The target is a four-helix bundle copper-binding protein from Verrucomicrobiota.

Target sequence: MPTQETFPAGKNLPMDTATNKTSLRRREALLAFAATTVTLGGRSELPAAEPAGHAGHGNGAADRCAQACADSMLSCSKHVSHCAHHLAQGHKDYARCLELCIGCLQLCGACIGTCYGPMGVTAADACAKACDLCATECEKFPADEPMKTHAKLCRDCAKACRDFVKAHA

Starting minibinder sequence: MRQAEVQRRALEKSLRRSGDSSPAVVSAYLKVLFVLSQAGEDHGYSREQMKRVARNLMAVMKDAPKTDEEADALVDDYIEAKAQ

A model of the two together, with the target as the first chain:
């Protein structure tokens, strides 16, 4: 059984990030989403971007899939704000991208929560499809740089998820 | 935690007002509440901006209520819950 002392002693991982009030507020929002919507394996906030130690090489495809899903979730969080800002200005054509981004966020979180377990193939397959749908919608805005950036991240995530499915099917 | 409670309170009130707790309605309301909590907090949206966001988002959700009145009421419920 792994020891609980793999986290920094005294201050848990959330406590190290808790000195940032914006980070705490964003984590609370993600928890609220998980608590009040369909439960997707609840992912509130990813650990700081410090490279995790090389704890094991047992599943390179799972590690790449999980990392890509984490990157996609962070991008979705920013993208929700981007699309909502356009909706607040009356740009109604951003609404579908916003709806898809919410779904992509939820499915990527579920994939991270399950990709190291027996439901990983099922979750990664759904996540890949969600990421491709989101990317396709974002690509309809070729002059919008945040849309192009998010679409690329979604395409990268979809590829990583499909690679995982192939490696474990 | 505080945002999870605000969203829960607003959802409960909106579902009670509508008398419709179908899964599609719950899903639509939760999406709107998530966006308001995430984007509205980051940008300091006015009540009218929040209503515009809610109306436009609900309009694309095929299985959700699409009336502007329902979207506006959800925003008002969110603001009230947040003030508690």
């Amino acid at each position: 059984m792994p020891t609980q002392e793999t986290f920094p002693a005294g201050k848990n991982l959330p406590m190290d990030t808790a000195t940032n009030k914006t980070s705490l507020r964003r984590r609370e929002a993600l928890l609220a989403f998980a608590a009040t919507t369909v439960t997707l394996g609840g992912r509130s906030e990813l650990p700081a971007a410090e490279p995790a130690g090389h704890a094991g090489h047992g599943n390179g495809a799972a590690d790449r899939c999980a990392q890509a899903c984490a990157d996609s979730m962070l991008s979705c969080s920013k993208h929700v704000s981007h699309c909502a800002h356009h909706l607040a200005q009356g740009h109604k054509d951003y609404a579908r991208c916003l709806e898809l981004c919410i779904g992509c966020l939820q499915l990527c979180g579920a994939c991270i929560g399950t990709c190291y377990g027996p439901m990983g193939v099922t979750a990664a397959d759904a996540c890949a499809k969600a990421c491709d749908l989101c990317a396709t919608e974002c690509e309809k805005f070729p002059a919008d740089e945040p849309m192009k950036t998010h679409a690329k991240l979604c395409r990268d995530c979809a590829k990583a998820c499909r690679d995982f499915v192939k490696a474990h099917a | 935690m505080r945002q999870a409670e605000v969203q829960r309170r607003a959802l409960e009130k909106s579902l009670r007002r509508s008398g419709d707790s179908s899964p599609a309605v719950v899903s639509a309301y939760l999406k709107v509440l998530f966006v308001l909590s995430q984007a509205g907090e980051d940008h300091g949206y006015s009540r009218e901006q929040m209503k515009r966001v809610a109306r436009n988002l609900m309009a694309v959700m095929k299985d959700a209520p699409k009336t502007d009145e329902e979207a506006d009421a959800l925003v008002d419920d969110y603001i009230e819950a947040k003030a508690q």

All structures and binding outcomes here are computed predictions, and none has been tested by experiment.

## Mutant 1: Leu57Ile + Met61Pro

Leu57Ile + Met61Pro leaves the minibinder a much weaker predicted binder. In the parent sequence, Leu57 of helix 3 rests against target Leu98 and Glu99, and Met61, in the following loop, also meets Glu99. The mutant cannot be placed reliably on the target. Isoleucine branches nearer the backbone and proline restricts it, so either swap could be responsible.

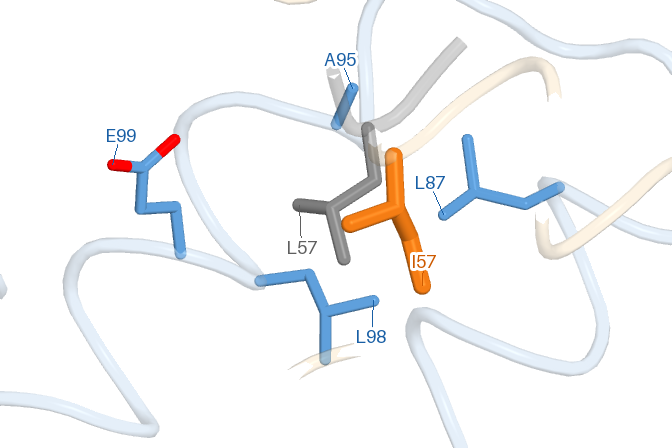
Leu57Ile near target Leu87, Ala95, Leu98 and Glu99, with the old side chain gray, the new one orange and target residues blue. These views use one predicted model apiece and draw its polar contacts as dashes; only those that persist from model to model count as bonds in the text.

## Mutant 2: Phe34Val

Following Phe34Val, the predicted complex is far less stable. The phenylalanine ring projects from binder helix 2 onto target Val80, Ile102 and Leu105. With valine, no dependable binding arrangement emerges, probably because the shorter side chain cannot span this hydrophobic patch.

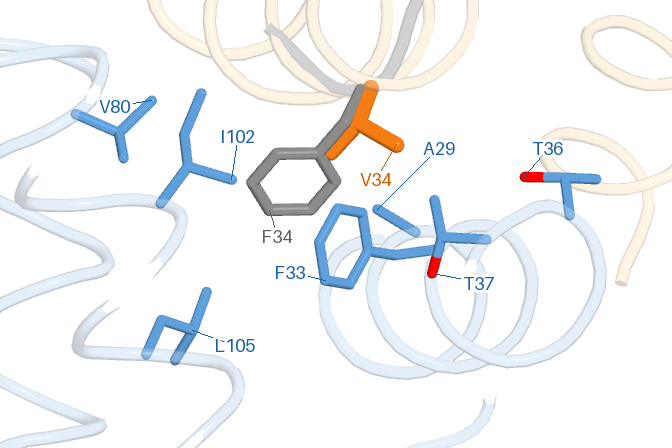
Phe34Val, overlaid on the parent's pose, with target Val80, Ile102 and Leu105.

## Mutant 3: Val60Trp

Val60Trp yields a binder predicted to grip the target less firmly than the parent sequence. Val60 of helix 3 lies against target Ala95 and Glu99. The mutant's placement is uncertain, and the large indole ring may not fit where valine sits.

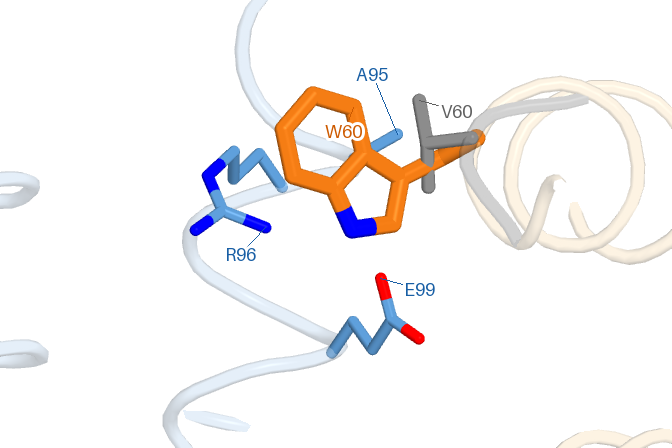
Val60Trp, overlaid on the parent's pose, with target Ala95, Arg96 and Glu99.

## Mutant 4: Tyr45Asn

When Tyr45Asn enters the binder, predicted affinity falls sharply. This loop tyrosine hydrogen-bonds to the backbone of target His85 and covers Ala88. Asparagine can also form hydrogen bonds, but presumably lacks the reach and flat surface needed here, and the mutant finds no convincing position on the target.

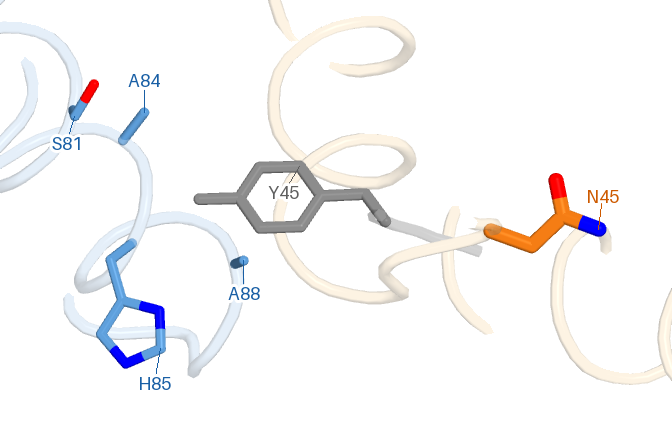
Tyr45Asn, overlaid on the parent's pose, with target Ser81, Ala84, His85 and Ala88.

## Mutant 5: Leu57Arg

For Leu57Arg, predicted binding is much lower. Arginine might in principle pair with target Glu99, but it replaces the leucine's nonpolar contact with target Leu98, and no reliable complex is modelled. Together with the first mutant, this suggests a site suited to leucine's shape and hydrophobicity.

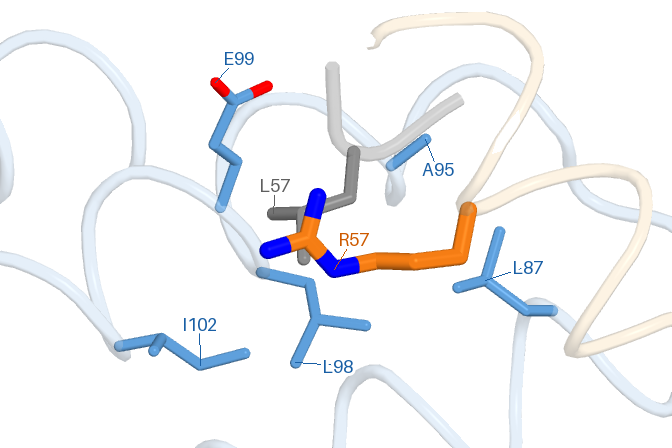
Leu57Arg with target Leu87, Ala95, Leu98, Glu99 and Ile102.

## Mutant 6: Asn56Ala

In mutant Asn56Ala, predicted binding is greatly enhanced. Asn56 of helix 3 hydrogen-bonds to the backbone of target Leu87 and touches Leu87 and Lys92. Alanine keeps only the nonpolar contact with Leu87, and the binder repositions, drawing its Arg52 away from that leucine. A small, helix-favoring side chain may seat the helix better than the hydrogen bond does. This mutant becomes the parent sequence.

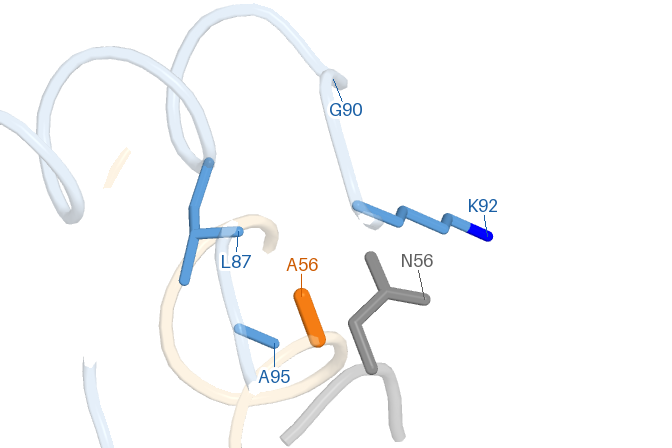
Asn56Ala with target Leu87, Gly90, Lys92 and Ala95.

## Mutant 7: Met61Phe

Met61Phe leaves the design a far weaker binder in the prediction. Phenylalanine still meets target Glu99, but binder Arg8 loses target Leu31, and binder Gln38 loses its hydrogen bond to target Ser77. The rigid ring may be harder to accommodate than flexible methionine, with effects felt across the interface.

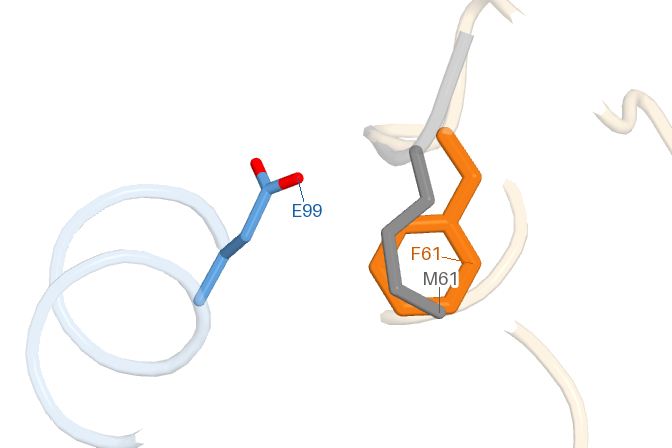
Met61Phe beside target Glu99.

## Mutant 8: Gln3Arg

Following Gln3Arg, the modelled complex is more stable. Neither residue makes a lasting target contact from this position in helix 1. The binder moves, separating its Arg8 from target Leu31 and its Val26 from target Leu30, and breaking the hydrogen bond from its Asp42 to target Ser81. These changes do not explain the gain. The swap joins Asn56Ala in the parent sequence.

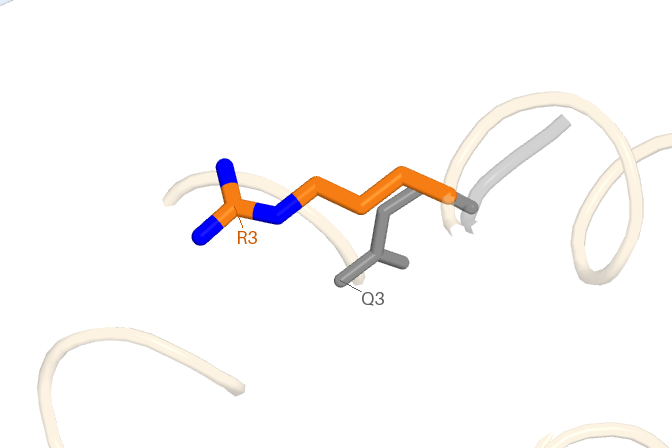
Gln3Arg, with no target residue close enough to be drawn.

## Mutant 9: Gln38Lys

Gln38Lys yields a binder expected to hold the target about as firmly as the parent sequence. Like glutamine, lysine hydrogen-bonds from helix 2 to target Ser77, and it also leans against that residue. As the binder shifts, its Asp42 regains the bond to target Ser81. Either long polar side chain appears to serve, and the parent sequence keeps glutamine.

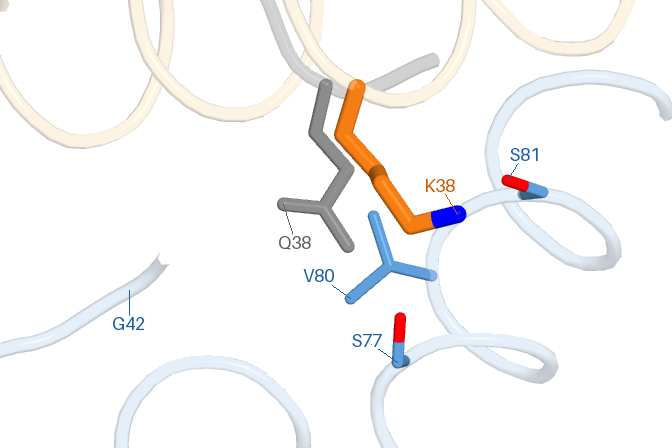
Gln38Lys with target Gly42, Ser77, Val80 and Ser81.

## Mutant 10: Arg17Trp

When Arg17Trp is introduced, predicted affinity falls. Neither side chain engages the target consistently from this site in helix 1, although the binder's position changes. Contacts offer no explanation, but trading a charge for a large hydrophobic ring may unsettle the binder itself.

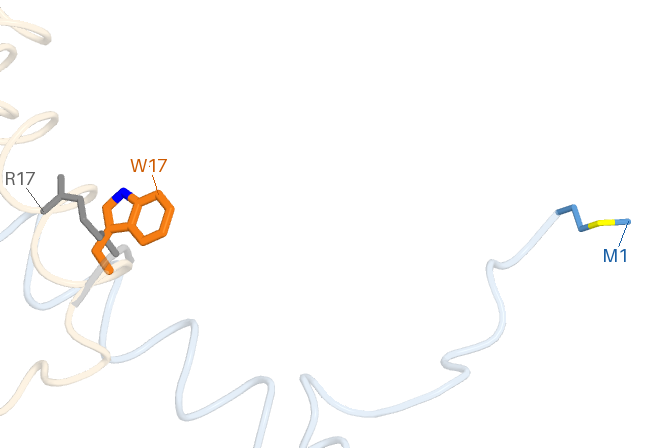
Arg17Trp with target Met1.

## Mutant 11: Val60Ser

For Val60Ser, computed binding is far lower. Serine only grazes target Ala95 and Glu99, which valine contacts well. In the shifted complex, binder Met61 loses target Glu99 and binder Phe34 loses target Val38. New contacts from binder Lys31, Gln38 and Asp42 do not compensate. Taken with Val60Trp, the result suggests that this position needs a compact nonpolar side chain.

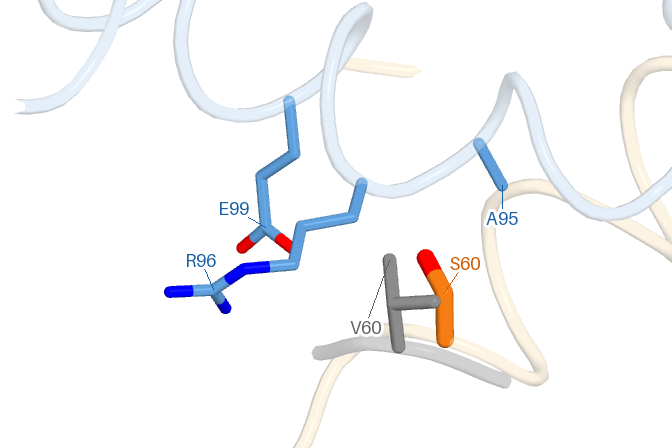
Val60Ser with target Ala95, Arg96 and Glu99.

## Mutant 12: Leu15Ala + Val26Asp

In mutant Leu15Ala + Val26Asp, predicted binding is enhanced. In helix 1, Ala15 settles against target Arg27, whereas leucine has no persistent contact. In helix 2, Asp26 exchanges valine's contact with target Leu31 for a salt bridge to Arg27 and a contact with Leu30.

The binder moves, bringing its Arg8 onto target Leu31 and its Pro23 onto target Arg26, while target Glu99 loses both its salt bridge to binder Lys31 and its contact with binder Val60. Charge pairing and extra room around target Arg27 are plausible causes of the gain, but neither swap is tested alone. Both enter the parent sequence.

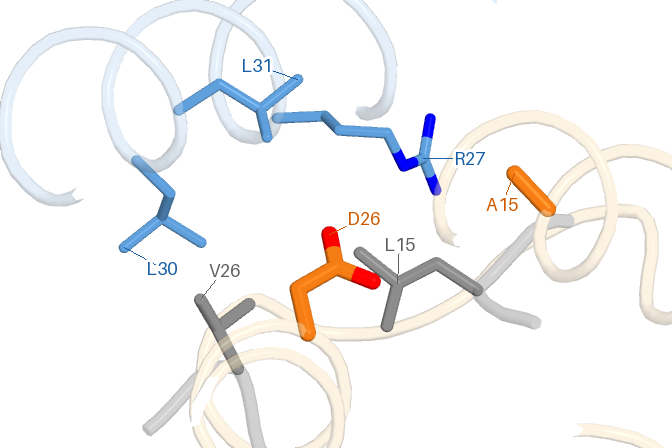
Val26Asp and Leu15Ala with target Arg27, Leu30 and Leu31.

## Mutant 13: Ala4Leu

Ala4Leu leaves the design a much weaker predicted binder. Ala4 of helix 1 has no regular target contact, yet with leucine the complex cannot be modelled with confidence. Lost contacts do not account for this, though the added bulk might crowd the target or the binder's own fold.

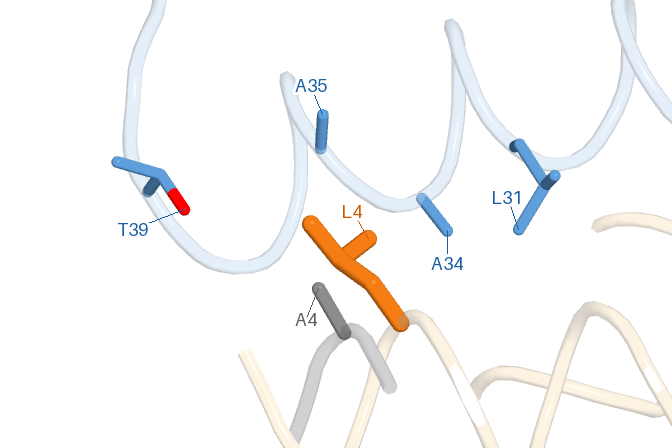
Ala4Leu with target Leu31, Ala34, Ala35 and Thr39.

## Mutant 14: Pro23Phe

Following Pro23Phe, the predicted complex is less stable. Phenylalanine retains proline's contact with target Arg26 and reaches Leu30, while binder Val35 and Val53 pick up target Val80 and Ala84, respectively. These gains leave the decline unexplained. Proline may help to define the start of helix 2.

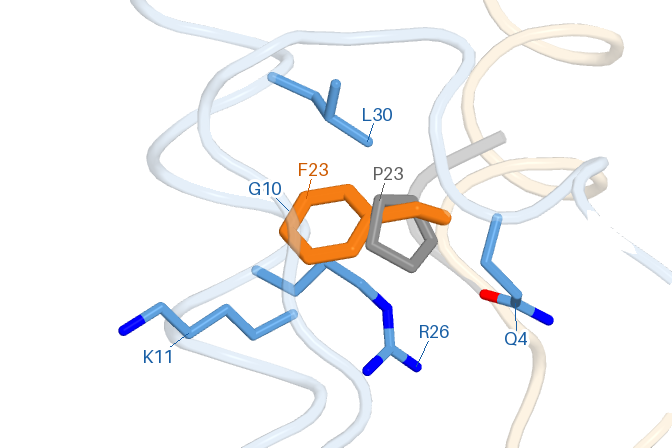
Pro23Phe with target Arg26 and Leu30.

## Mutant 15: Tyr45Ile

Tyr45Ile yields a binder predicted to grip the target far less firmly than the parent sequence. Tyr45 now hydrogen-bonds to target His85 and to the backbone of Ala84 and His85, while lying against His85 and Ala88. Isoleucine gives no trustworthy placement. Since polar asparagine fares similarly, the site probably needs tyrosine's combination of ring and hydroxyl.

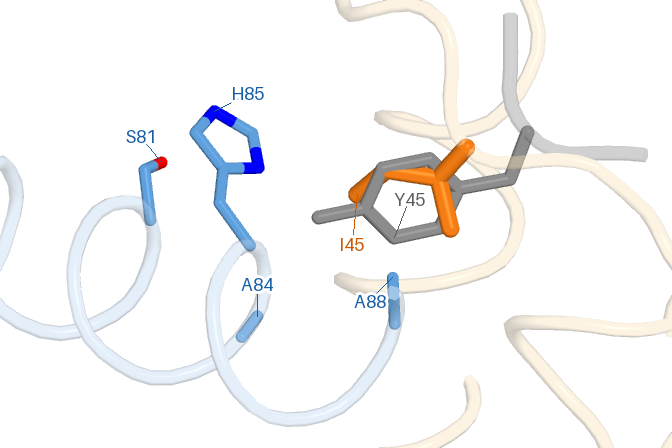
Tyr45Ile, overlaid on the parent's pose, with target Ser81, Ala84, His85 and Ala88.

## Mutant 16: Ser21Asp + Val60Tyr

When Ser21Asp + Val60Tyr is introduced, predicted affinity drops steeply. Loop residue Ser21 only brushes the target, whereas aspartate contacts target Ser23 and forms a salt bridge with Arg27. Tyr60 keeps valine's contact with target Ala95, reaches Arg96 and Glu99, and hydrogen-bonds to Arg96.

Elsewhere, binder Lys31 recovers its salt bridge to target Glu99 and Gln38 gains a hydrogen bond to target Ser81, but binder Val35 trades target Ile102 for Val80, and binder Ala39 and Gln49 lose target Ser81 and Ala88, respectively. Excess bulk at position 60 would agree with Val60Trp, although the two swaps cannot be separated.

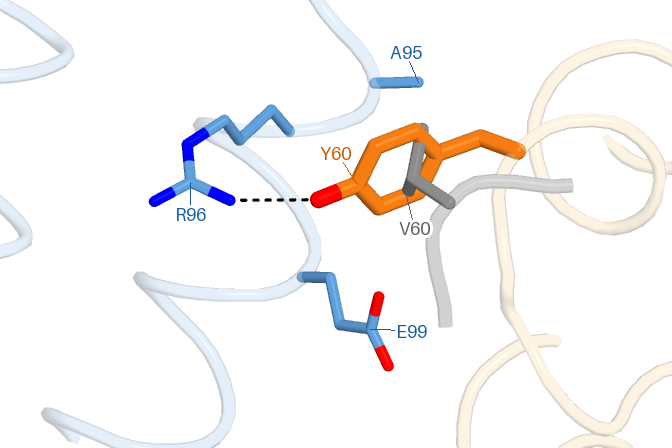
Val60Tyr with target Ala95, Arg96 and Glu99.

## The resulting design

The best design is mutant 12, which carries Gln3Arg + Leu15Ala + Val26Asp + Asn56Ala. It is predicted to bind far better than the starting sequence, through a confidently modelled interface.

Final sequence: MRRAEVQRRALEKSARRSGDSSPAVDSAYLKVLFVLSQAGEDHGYSREQMKRVARALMAVMKDAPKTDEEADALVDDYIEAKAQ

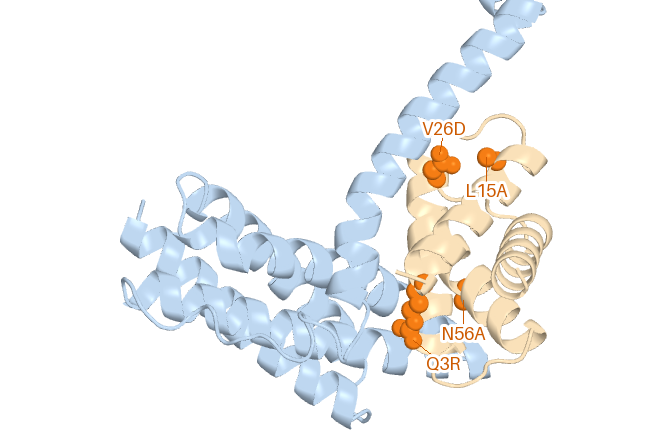
The final complex, with the target pale blue, the binder pale orange and side chains that differ from the start as orange spheres.

The predictions favor a binder with a hydrophobic center: a large ring at Phe34 covering target Val38, Val80, Ile102 and Leu105, supported by Val35 and Leu57 against target Leu98. Binder Tyr45 supplies a ring and hydrogen bonds around target His85 and Ala88. Helix 3 does best with small alanine at 56 against target Leu87 and compact valine at 60 against target Ala95, followed by flexible Met61. Binder position 38 accepts glutamine or lysine. Target Arg27 appears well served by binder Asp26 and Ala15 together, and Arg3 helps without a lasting contact.

The same predictions argue against shrinking binder Phe34, replacing Tyr45, charging position 57, making position 60 bulky or polar, and placing large hydrophobic side chains at 4, 17 or 23, or a ring at 61. Added contacts alone are a poor guide, since several mutants gain them and still lose predicted affinity.